The target was a PepSY domain-containing protein from Macrococcus. Its site comprised an exposed strand, the neighbouring helices and loops, and the hydrophobic N-terminal segment. All structures and binding outcomes described here were computed rather than measured.

Target sequence: MKLKSIIAGTTLILIAGYFFSLRYQLKNPAKVLAEIKQQYTDVEGGYIDYTPENYKKLGLETTIYRGGVITTTSEYDFIADAYSGELIDTTEITTV

Starting minibinder, 92 residues: MNIRAELIGRDGSEMILNITDHDEGYSVLVEHLGLIQRFDAASIDFLEEILRELVEANDMVEVTIENLGPDTEDAQRAIQALQDAVEEQRNQ

The two are predicted to dock like this:
Amino acid sequence: MKLKSIIAGTTLILIAGYFFSLRYQLKNPAKVLAEIKQQYTDVEGGYIDYTPENYKKLGLETTIYRGGVITTTSEYDFIADAYSGELIDTTEITTV
Amino acid sequence: MNIRAELIGRDGSEMILNITDHDEGYSVLVEHLGLIQRFDAASIDFLEEILRELVEANDMVEVTIENLGPDTEDAQRAIQALQDAVEEQRNQ
């Protein structure tokens, strides 16, 4: 299991009135992580960054949370829609 | 379990940890550099790993710990893991 890459990041402080407006509508990050973990088996852990981000890819433009799920066999990085909590993208990071 | 830890990095930066348990395991809420992250662990072993990596990755060299909950075996292990990790990091 490679927890180091999940923890080792440094994130910048985001200060913007735009984020304050969106925060009233955004889903609680703790709840988002809990619901995403339910979609995996043998979960050992997970993480979520509480700072929402603007996301634009292939015609999709929304606000997201970044996080990850660690299972006994793999690590998954995810991007979740910050309004609905639904997975937008996942990337498997194989634990050897 | 309800533990608050204040960590100081070699560069003087501060990290605040709030460590709790619940029916599904353990959580660490990390306040660092004005940002908040949450880490979940399904077991005490994984919680200890998270705590060690938080200290190591951020070069934390001082710790002050307050146990705000009962003095359980899990709480003792989490506290010891933090103290051991900081001591090891200080000696790097």

In the starting model, binder residues Ile36, Arg38, Asp40 and Ala42 made backbone hydrogen bonds with target Tyr50, Ile48, Gly46 and Glu44, respectively, pairing the binder's fourth strand with the target's. The binder's first helix lay against the N-terminal segment. Each design was built from, and compared with, the working design, the best one so far.

## Design 1

With Asp40Pro/Ala42Phe in place, the binder was predicted to bind far worse, and no reliable pose emerged. Asp40 had formed a salt bridge with target Lys37. Proline lacks both that charge and a backbone NH, so it may have disrupted the strand pairing, although Phe42 could also have contributed.

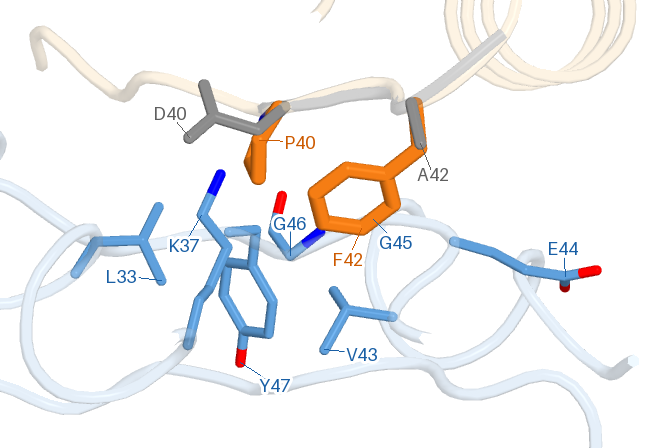
Asp40Pro/Ala42Phe overlaid on the earlier pose near target Lys37, Glu44 and Gly46, with old side chains gray, new ones orange and target residues blue. Here and below, any dashes link polar atoms that lie close in one sampled model; the discussion ignores those that don't recur across predictions.

## Design 2

Edited by Phe39Ser/Ala42Tyr, the binder was expected to bind much less strongly. Phe39 had rested against target Ile7 and Tyr47, a hydrophobic surface that serine is too small and polar to cover. The model could not place the binder confidently, leaving the role of Tyr42 unresolved.

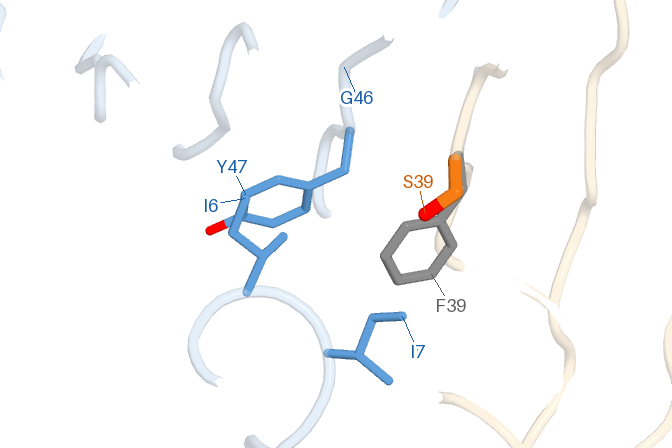
Phe39Ser overlaid on the earlier pose, beside target Ile7 and Tyr47.

## Design 3

In terms of predicted binding, Leu29Phe/Glu56Trp was a large step backward. Phe29, in the third strand, touched target Tyr50 as leucine had, while helical Trp56 lost only a marginal contact with target Lys4. These small changes did not explain the drop.

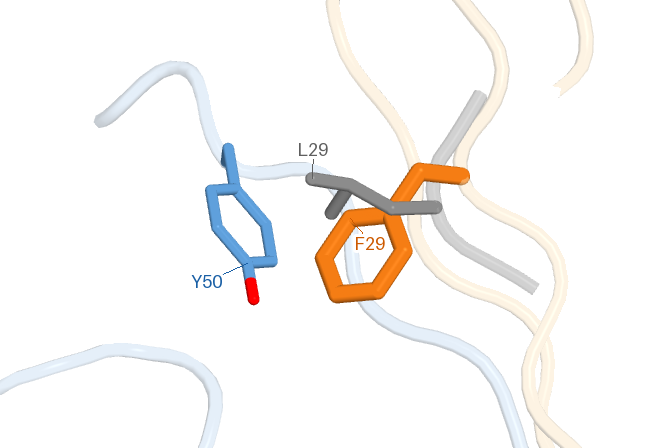
Leu29Phe beside target Tyr50.

## Design 4

Computationally, the binder carrying Phe39Trp/Phe46Ser bound very unfavorably, with no dependable pose. Helical Phe46 had covered target Leu3, Glu44, Gly45 and Ile70. Serine probably left that patch bare, and tryptophan may have been too bulky beside target Ile7 and Tyr47.

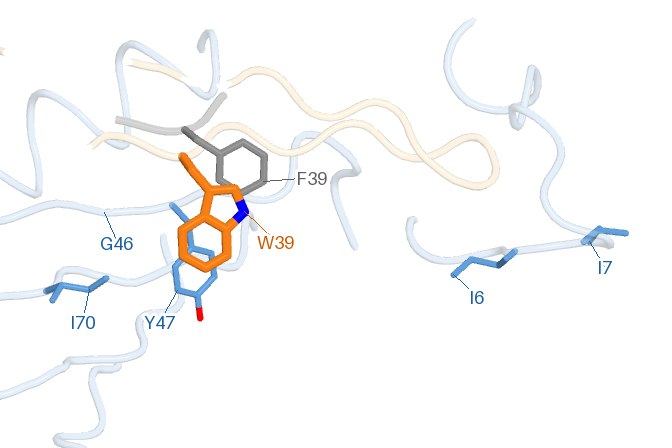
Phe39Trp among target Ile6, Ile7 and Tyr47.

## Design 5

With Phe39Tyr/Ala42Pro, the binder was predicted to fall far short of the working design. Its placement was uncertain. Tyrosine brought a hydroxyl to a largely nonpolar contact, and proline may have broken the backbone bond to target Glu44.

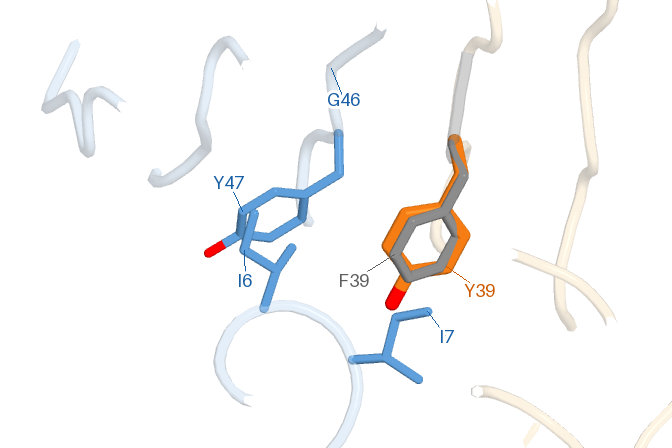
Phe39Tyr overlaid on the earlier pose, near target Ile7 and Tyr47.

## Design 6

Asp40Trp/Ala57Ile gave much worse modelled binding and no trustworthy pose. Tryptophan could not replace the salt bridge to target Lys37, and isoleucine added bulk where helical Ala57 had met target Ala8. Either could have been responsible.

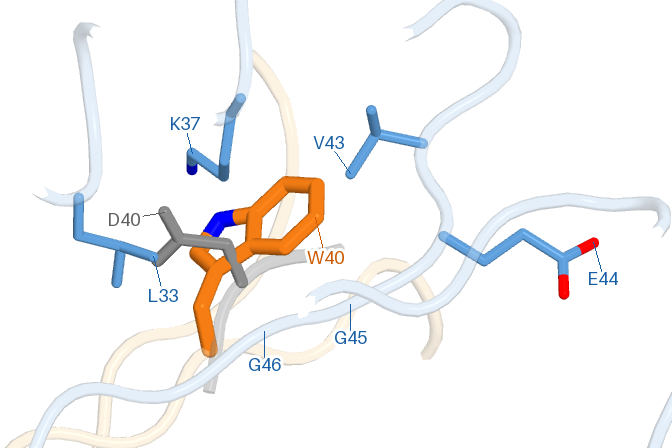
Asp40Trp near target Leu33, Lys37 and Gly46.

## Design 7

Edited by Leu35Gly/Gln37Arg, the binder was expected to bind more strongly, and this became the working design. Both swaps lay in the pairing strand. Leu35 had grazed target Thr11, Ile13 and Thr51, whereas glycine grazed Leu14. Gln37 had leaned on target Asp49, while arginine lightly touched that residue, Ile7, Thr10 and Ile48. A positive charge near the aspartate may have helped, but these faint contacts did not settle which swap mattered.

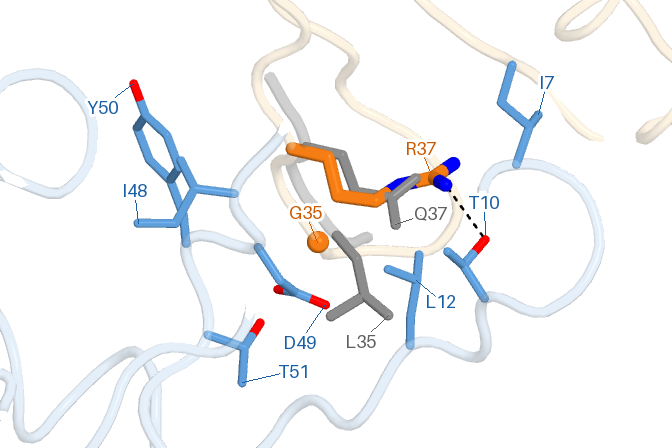
Leu35Gly/Gln37Arg near target Ile7, Thr10, Asp49 and Thr51.

## Design 8

For predicted binding, Arg37Asn/Phe46Tyr was a major setback. Asn37 only brushed target Ile48 and Asp49, without arginine's charge or reach. Tyr46 kept target Glu44, Gly45 and Ile70 but lost Leu3, and binder Glu49 and Glu53 lost target Leu3 and Ile7, respectively. The helix thus appeared to loosen from the N-terminal segment.

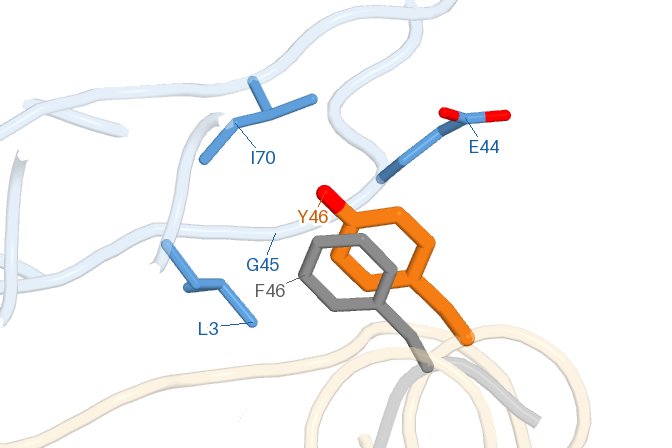
Phe46Tyr among target Leu3, Glu44, Gly45 and Ile70.

## Design 9

In the calculations, the binder carrying Arg37Gly/Phe46Lys compared very poorly with the working design, and no convincing pose was found. Glycine removed the charge near target Asp49 and may have made the strand more flexible. Lysine replaced a flat ring with a charged chain, probably a poor cover for target Gly45 and Ile70.

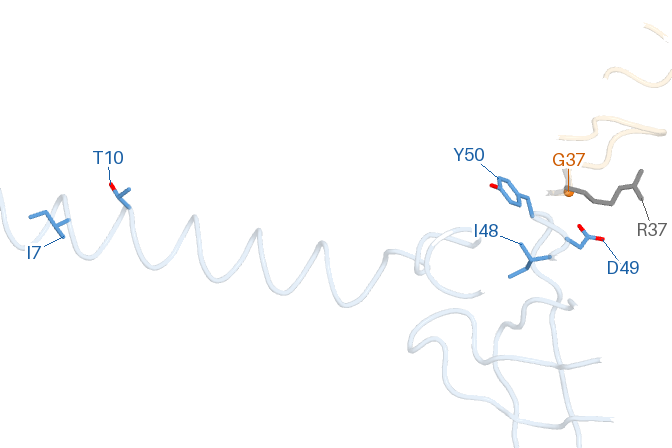
Arg37Gly near target Thr10, Ile48 and Asp49.

## Design 10

With Leu33Arg/Ala41Asp, the binder was predicted to underperform the working design badly. The binder's loop at position 33 lost its hydrophobic contact with target Leu12, and Asp41 brought a possibly repulsive charge near target Glu44. The pose shifted: Asp40 gained contact with target Leu33, but Phe39 left target Ile7, and Phe46 left target Gly45 and Ile70.

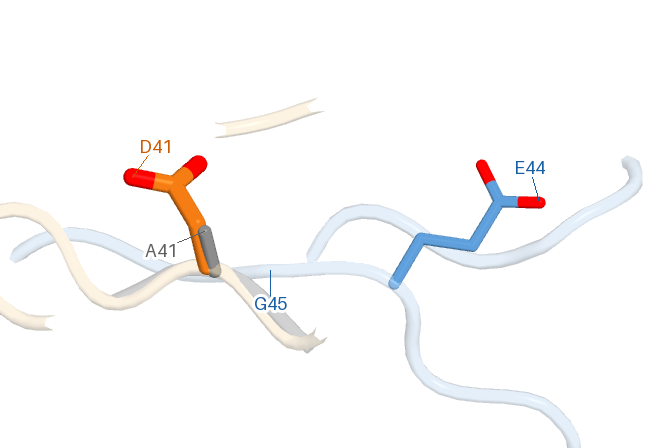
Ala41Asp beside target Glu44 and Gly45.

## Design 11

With Arg38Gln/Ala42Lys in place, the binder was predicted to bind better, and both swaps joined the working design. Like arginine, Gln38 lay against target Ala30 and Tyr50, hydrogen-bonded to Tyr50 and paired with the Ile48 backbone. Lys42 kept alanine's packing and backbone bond with target Glu44. These unchanged contacts did not explain the gain, though lysine may have complemented the glutamate's charge. In this model, Arg37 formed a salt bridge with target Asp49 and hydrogen bonds to the backbone of target Ile6 and Gly9.

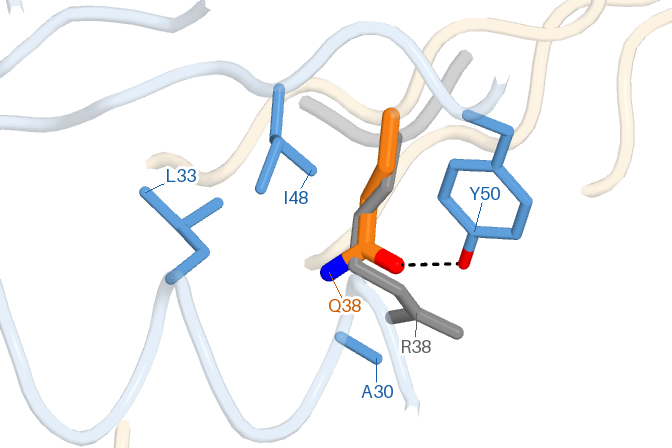
Arg38Gln beside target Ala30, Ile48 and Tyr50.

## Design 12

Edited by Phe46Gln/Glu53Ser, the binder was expected to bind less strongly. Gln46 traded the ring's packing on target Glu44, Gly45 and Ile70 for a hydrogen bond to Glu44. Ser53 no longer reached target Leu3, Lys4 or Ile7, and the pose shifted. The new bond apparently did not repay the lost packing.

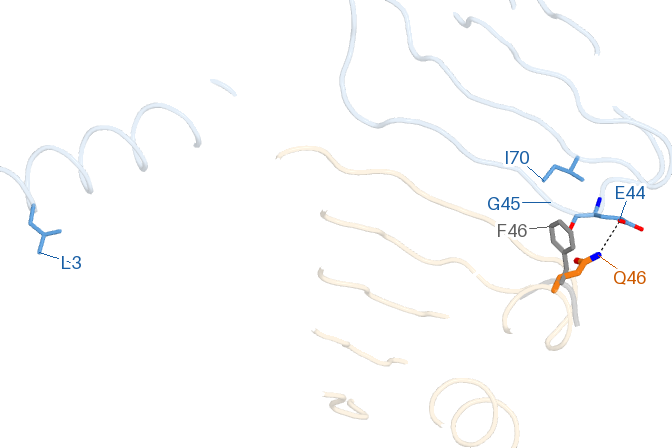
Phe46Gln near target Glu44, Gly45 and Ile70.

## Design 13

In terms of modelled binding, Arg37Glu/Phe46Tyr was a long step back. The binder docked differently, with Glu37 bridging to target Lys37 and Tyr46 lying on target Tyr50, Thr51 and Pro52. Repulsion between the new glutamate and target Asp49 may have disfavored the earlier arrangement.

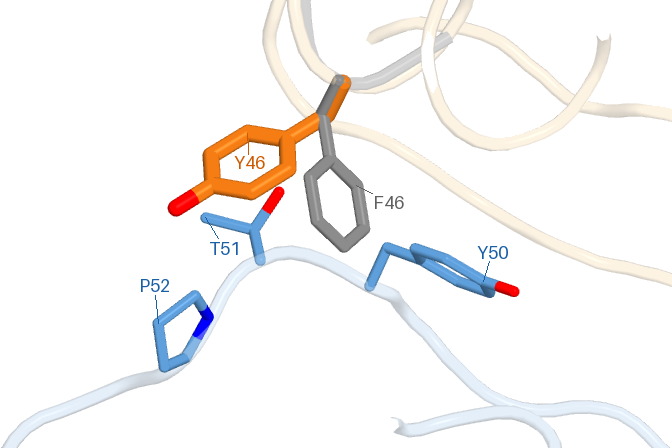
Phe46Tyr near target Tyr50, Thr51 and Pro52, with the old binder overlaid on the new pose.

## Design 14

Computationally, the binder carrying Ala41Gly/Lys42Pro bound much less favorably. Gly41, like alanine, only skimmed target Glu44 and Gly45. Pro42 still touched Glu44 but lost the backbone hydrogen bond, consistent with its missing NH. The pose shifted, bringing Arg37 onto target Tyr47 and taking Phe46 off target Ile70.

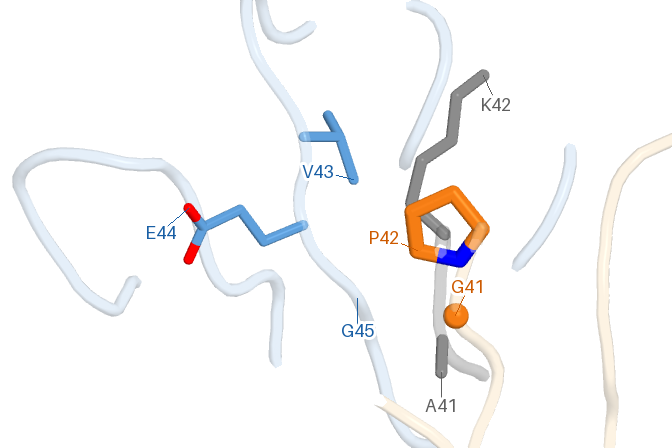
Ala41Gly/Lys42Pro beside target Val43, Glu44 and Gly45.

## Design 15

With Ile36His/Ala41Ile, the binder was predicted to trail the working design by a wide margin. His36 preserved the packing and backbone bond with target Tyr50, and Ile41 stayed at the fringe of target Glu44 and Gly45. However, the binder moved, with Arg37 meeting target Tyr47 and Phe46 leaving target Gly45. The swapped residues' own contacts offered no clear cause.

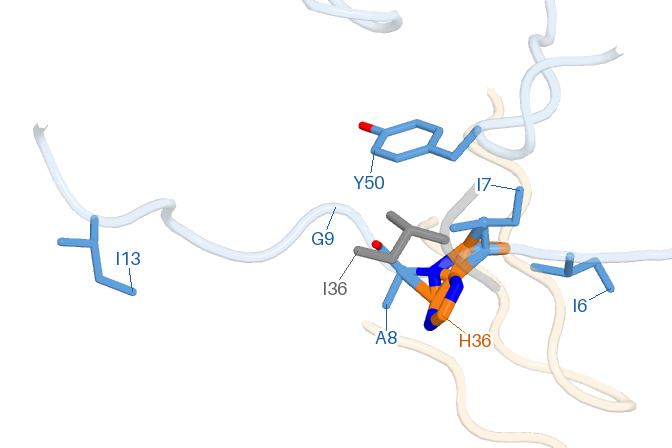
Ile36His near target Ile13 and Tyr50.

## Design 16

Gln38Arg/Phe46Tyr led to far worse predicted binding. Arg38 kept its packing and backbone pairing but lacked glutamine's hydrogen bond to target Tyr50, and Tyr46 lost target Ile70. Arginine had served at position 38 in earlier working designs, which cast suspicion on the tyrosine hydroxyl, although that swap was not tested alone.

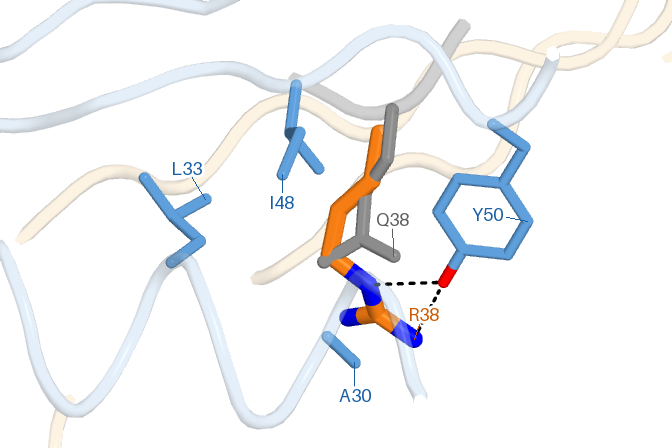
Gln38Arg beside target Ala30, Ile48 and Tyr50.

## Design 17

Edited by Phe39Leu/Glu49Ala, the binder was expected to bind about as strongly, and the working design was kept. In a shifted pose, Leu39 lost target Ile7 and only brushed Gly46 and Tyr47, while helical Ala49 lost target Leu3. Neither the ring nor the glutamate therefore seemed essential.

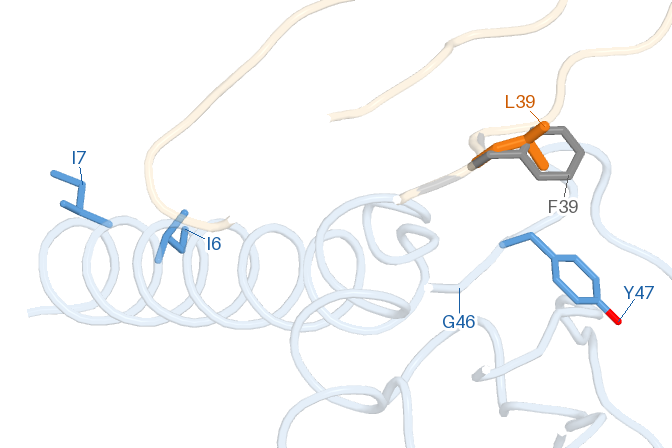
Phe39Leu near target Ile7, Gly46 and Tyr47.

## Design 18

For predicted binding, Glu49Tyr/Glu53Asp was neither a clear gain nor a clear loss, and it was not adopted. Both helix positions lost steady contact with the target's N-terminal residues, while Arg37 gained target Tyr47. The glutamates' contacts appeared dispensable, which suggested that the decline in design 12 owed more to losing Phe46.

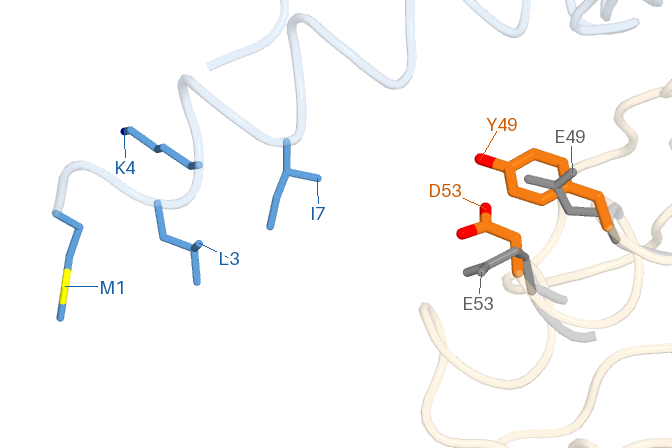
Glu49Tyr/Glu53Asp near target Leu3, Lys4 and Ile7.

## Design 19

In the calculations, the binder carrying Leu29Ala/Phe39Ile bound less favorably than the working design. Ala29 no longer reached target Tyr50, and Ile39 touched target Ile6 instead of Ile7 and Tyr47. Phe46 also moved to Ile6, leaving target Gly45 and Ile70. New Arg37 contacts with target Tyr47 and the Ser5 backbone apparently did not compensate.

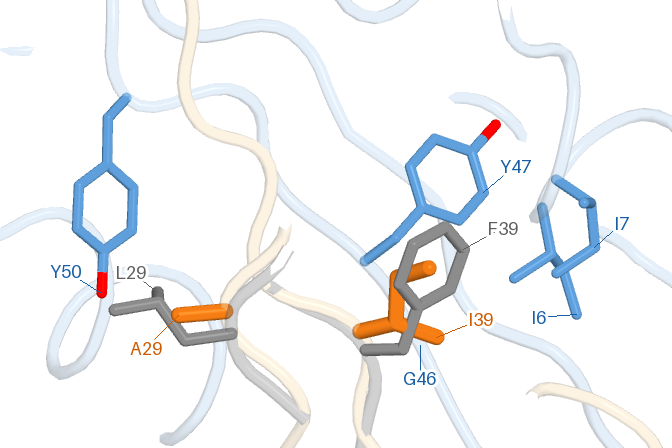
Leu29Ala/Phe39Ile near target Ile6, Ile7, Tyr47 and Tyr50.

## Final design and target preferences

Design 11, carrying Leu35Gly/Gln37Arg/Arg38Gln/Ala42Lys, was the best overall. It had a confidently modelled interface and was predicted to bind far better than the starting binder.

Final sequence: MNIRAELIGRDGSEMILNITDHDEGYSVLVEHLGGIRQFDAKSIDFLEEILRELVEANDMVEVTIENLGPDTEDAQRAIQALQDAVEEQRNQ

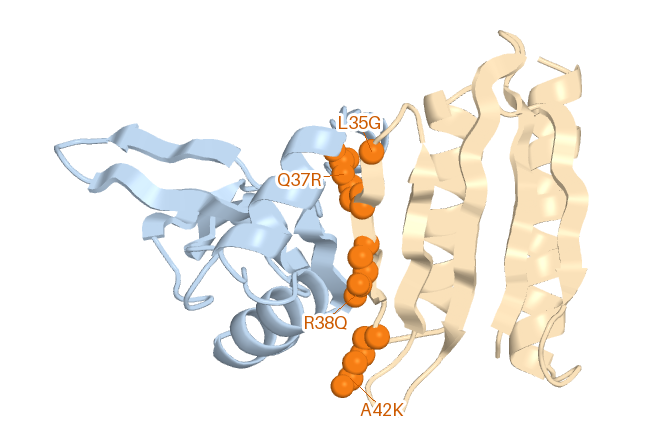
The final complex, with the target pale blue, the binder pale orange and side chains that differ from the start as orange spheres.

Because swaps came in pairs, the preferences at individual positions remained inferences. The predictions favored backbone pairing from binder positions 36, 38, 40 and 42 to the target strand running from Glu44 to Tyr50. Along it, they favored complementary charges: Arg37 by target Asp49, Asp40 by target Lys37 and possibly Lys42 by target Glu44. Around target Tyr50, they favored aliphatic Leu29 and Ile36, with Gln38 supplying a hydrogen bond.

The predictions also favored phenylalanine at binder position 46, over target Gly45 and Ile70, and phenylalanine or leucine at 39. Glycine at 35 and alanine at 41 suited the edges of the interface, while positions 49 and 53 tolerated change. Features to avoid, each seen only in designs with poorer predicted binding, included proline at 40 or 42, aromatic rings at 42, loss of the charge at 37 or 40, and any polar replacement of Phe46, even tyrosine.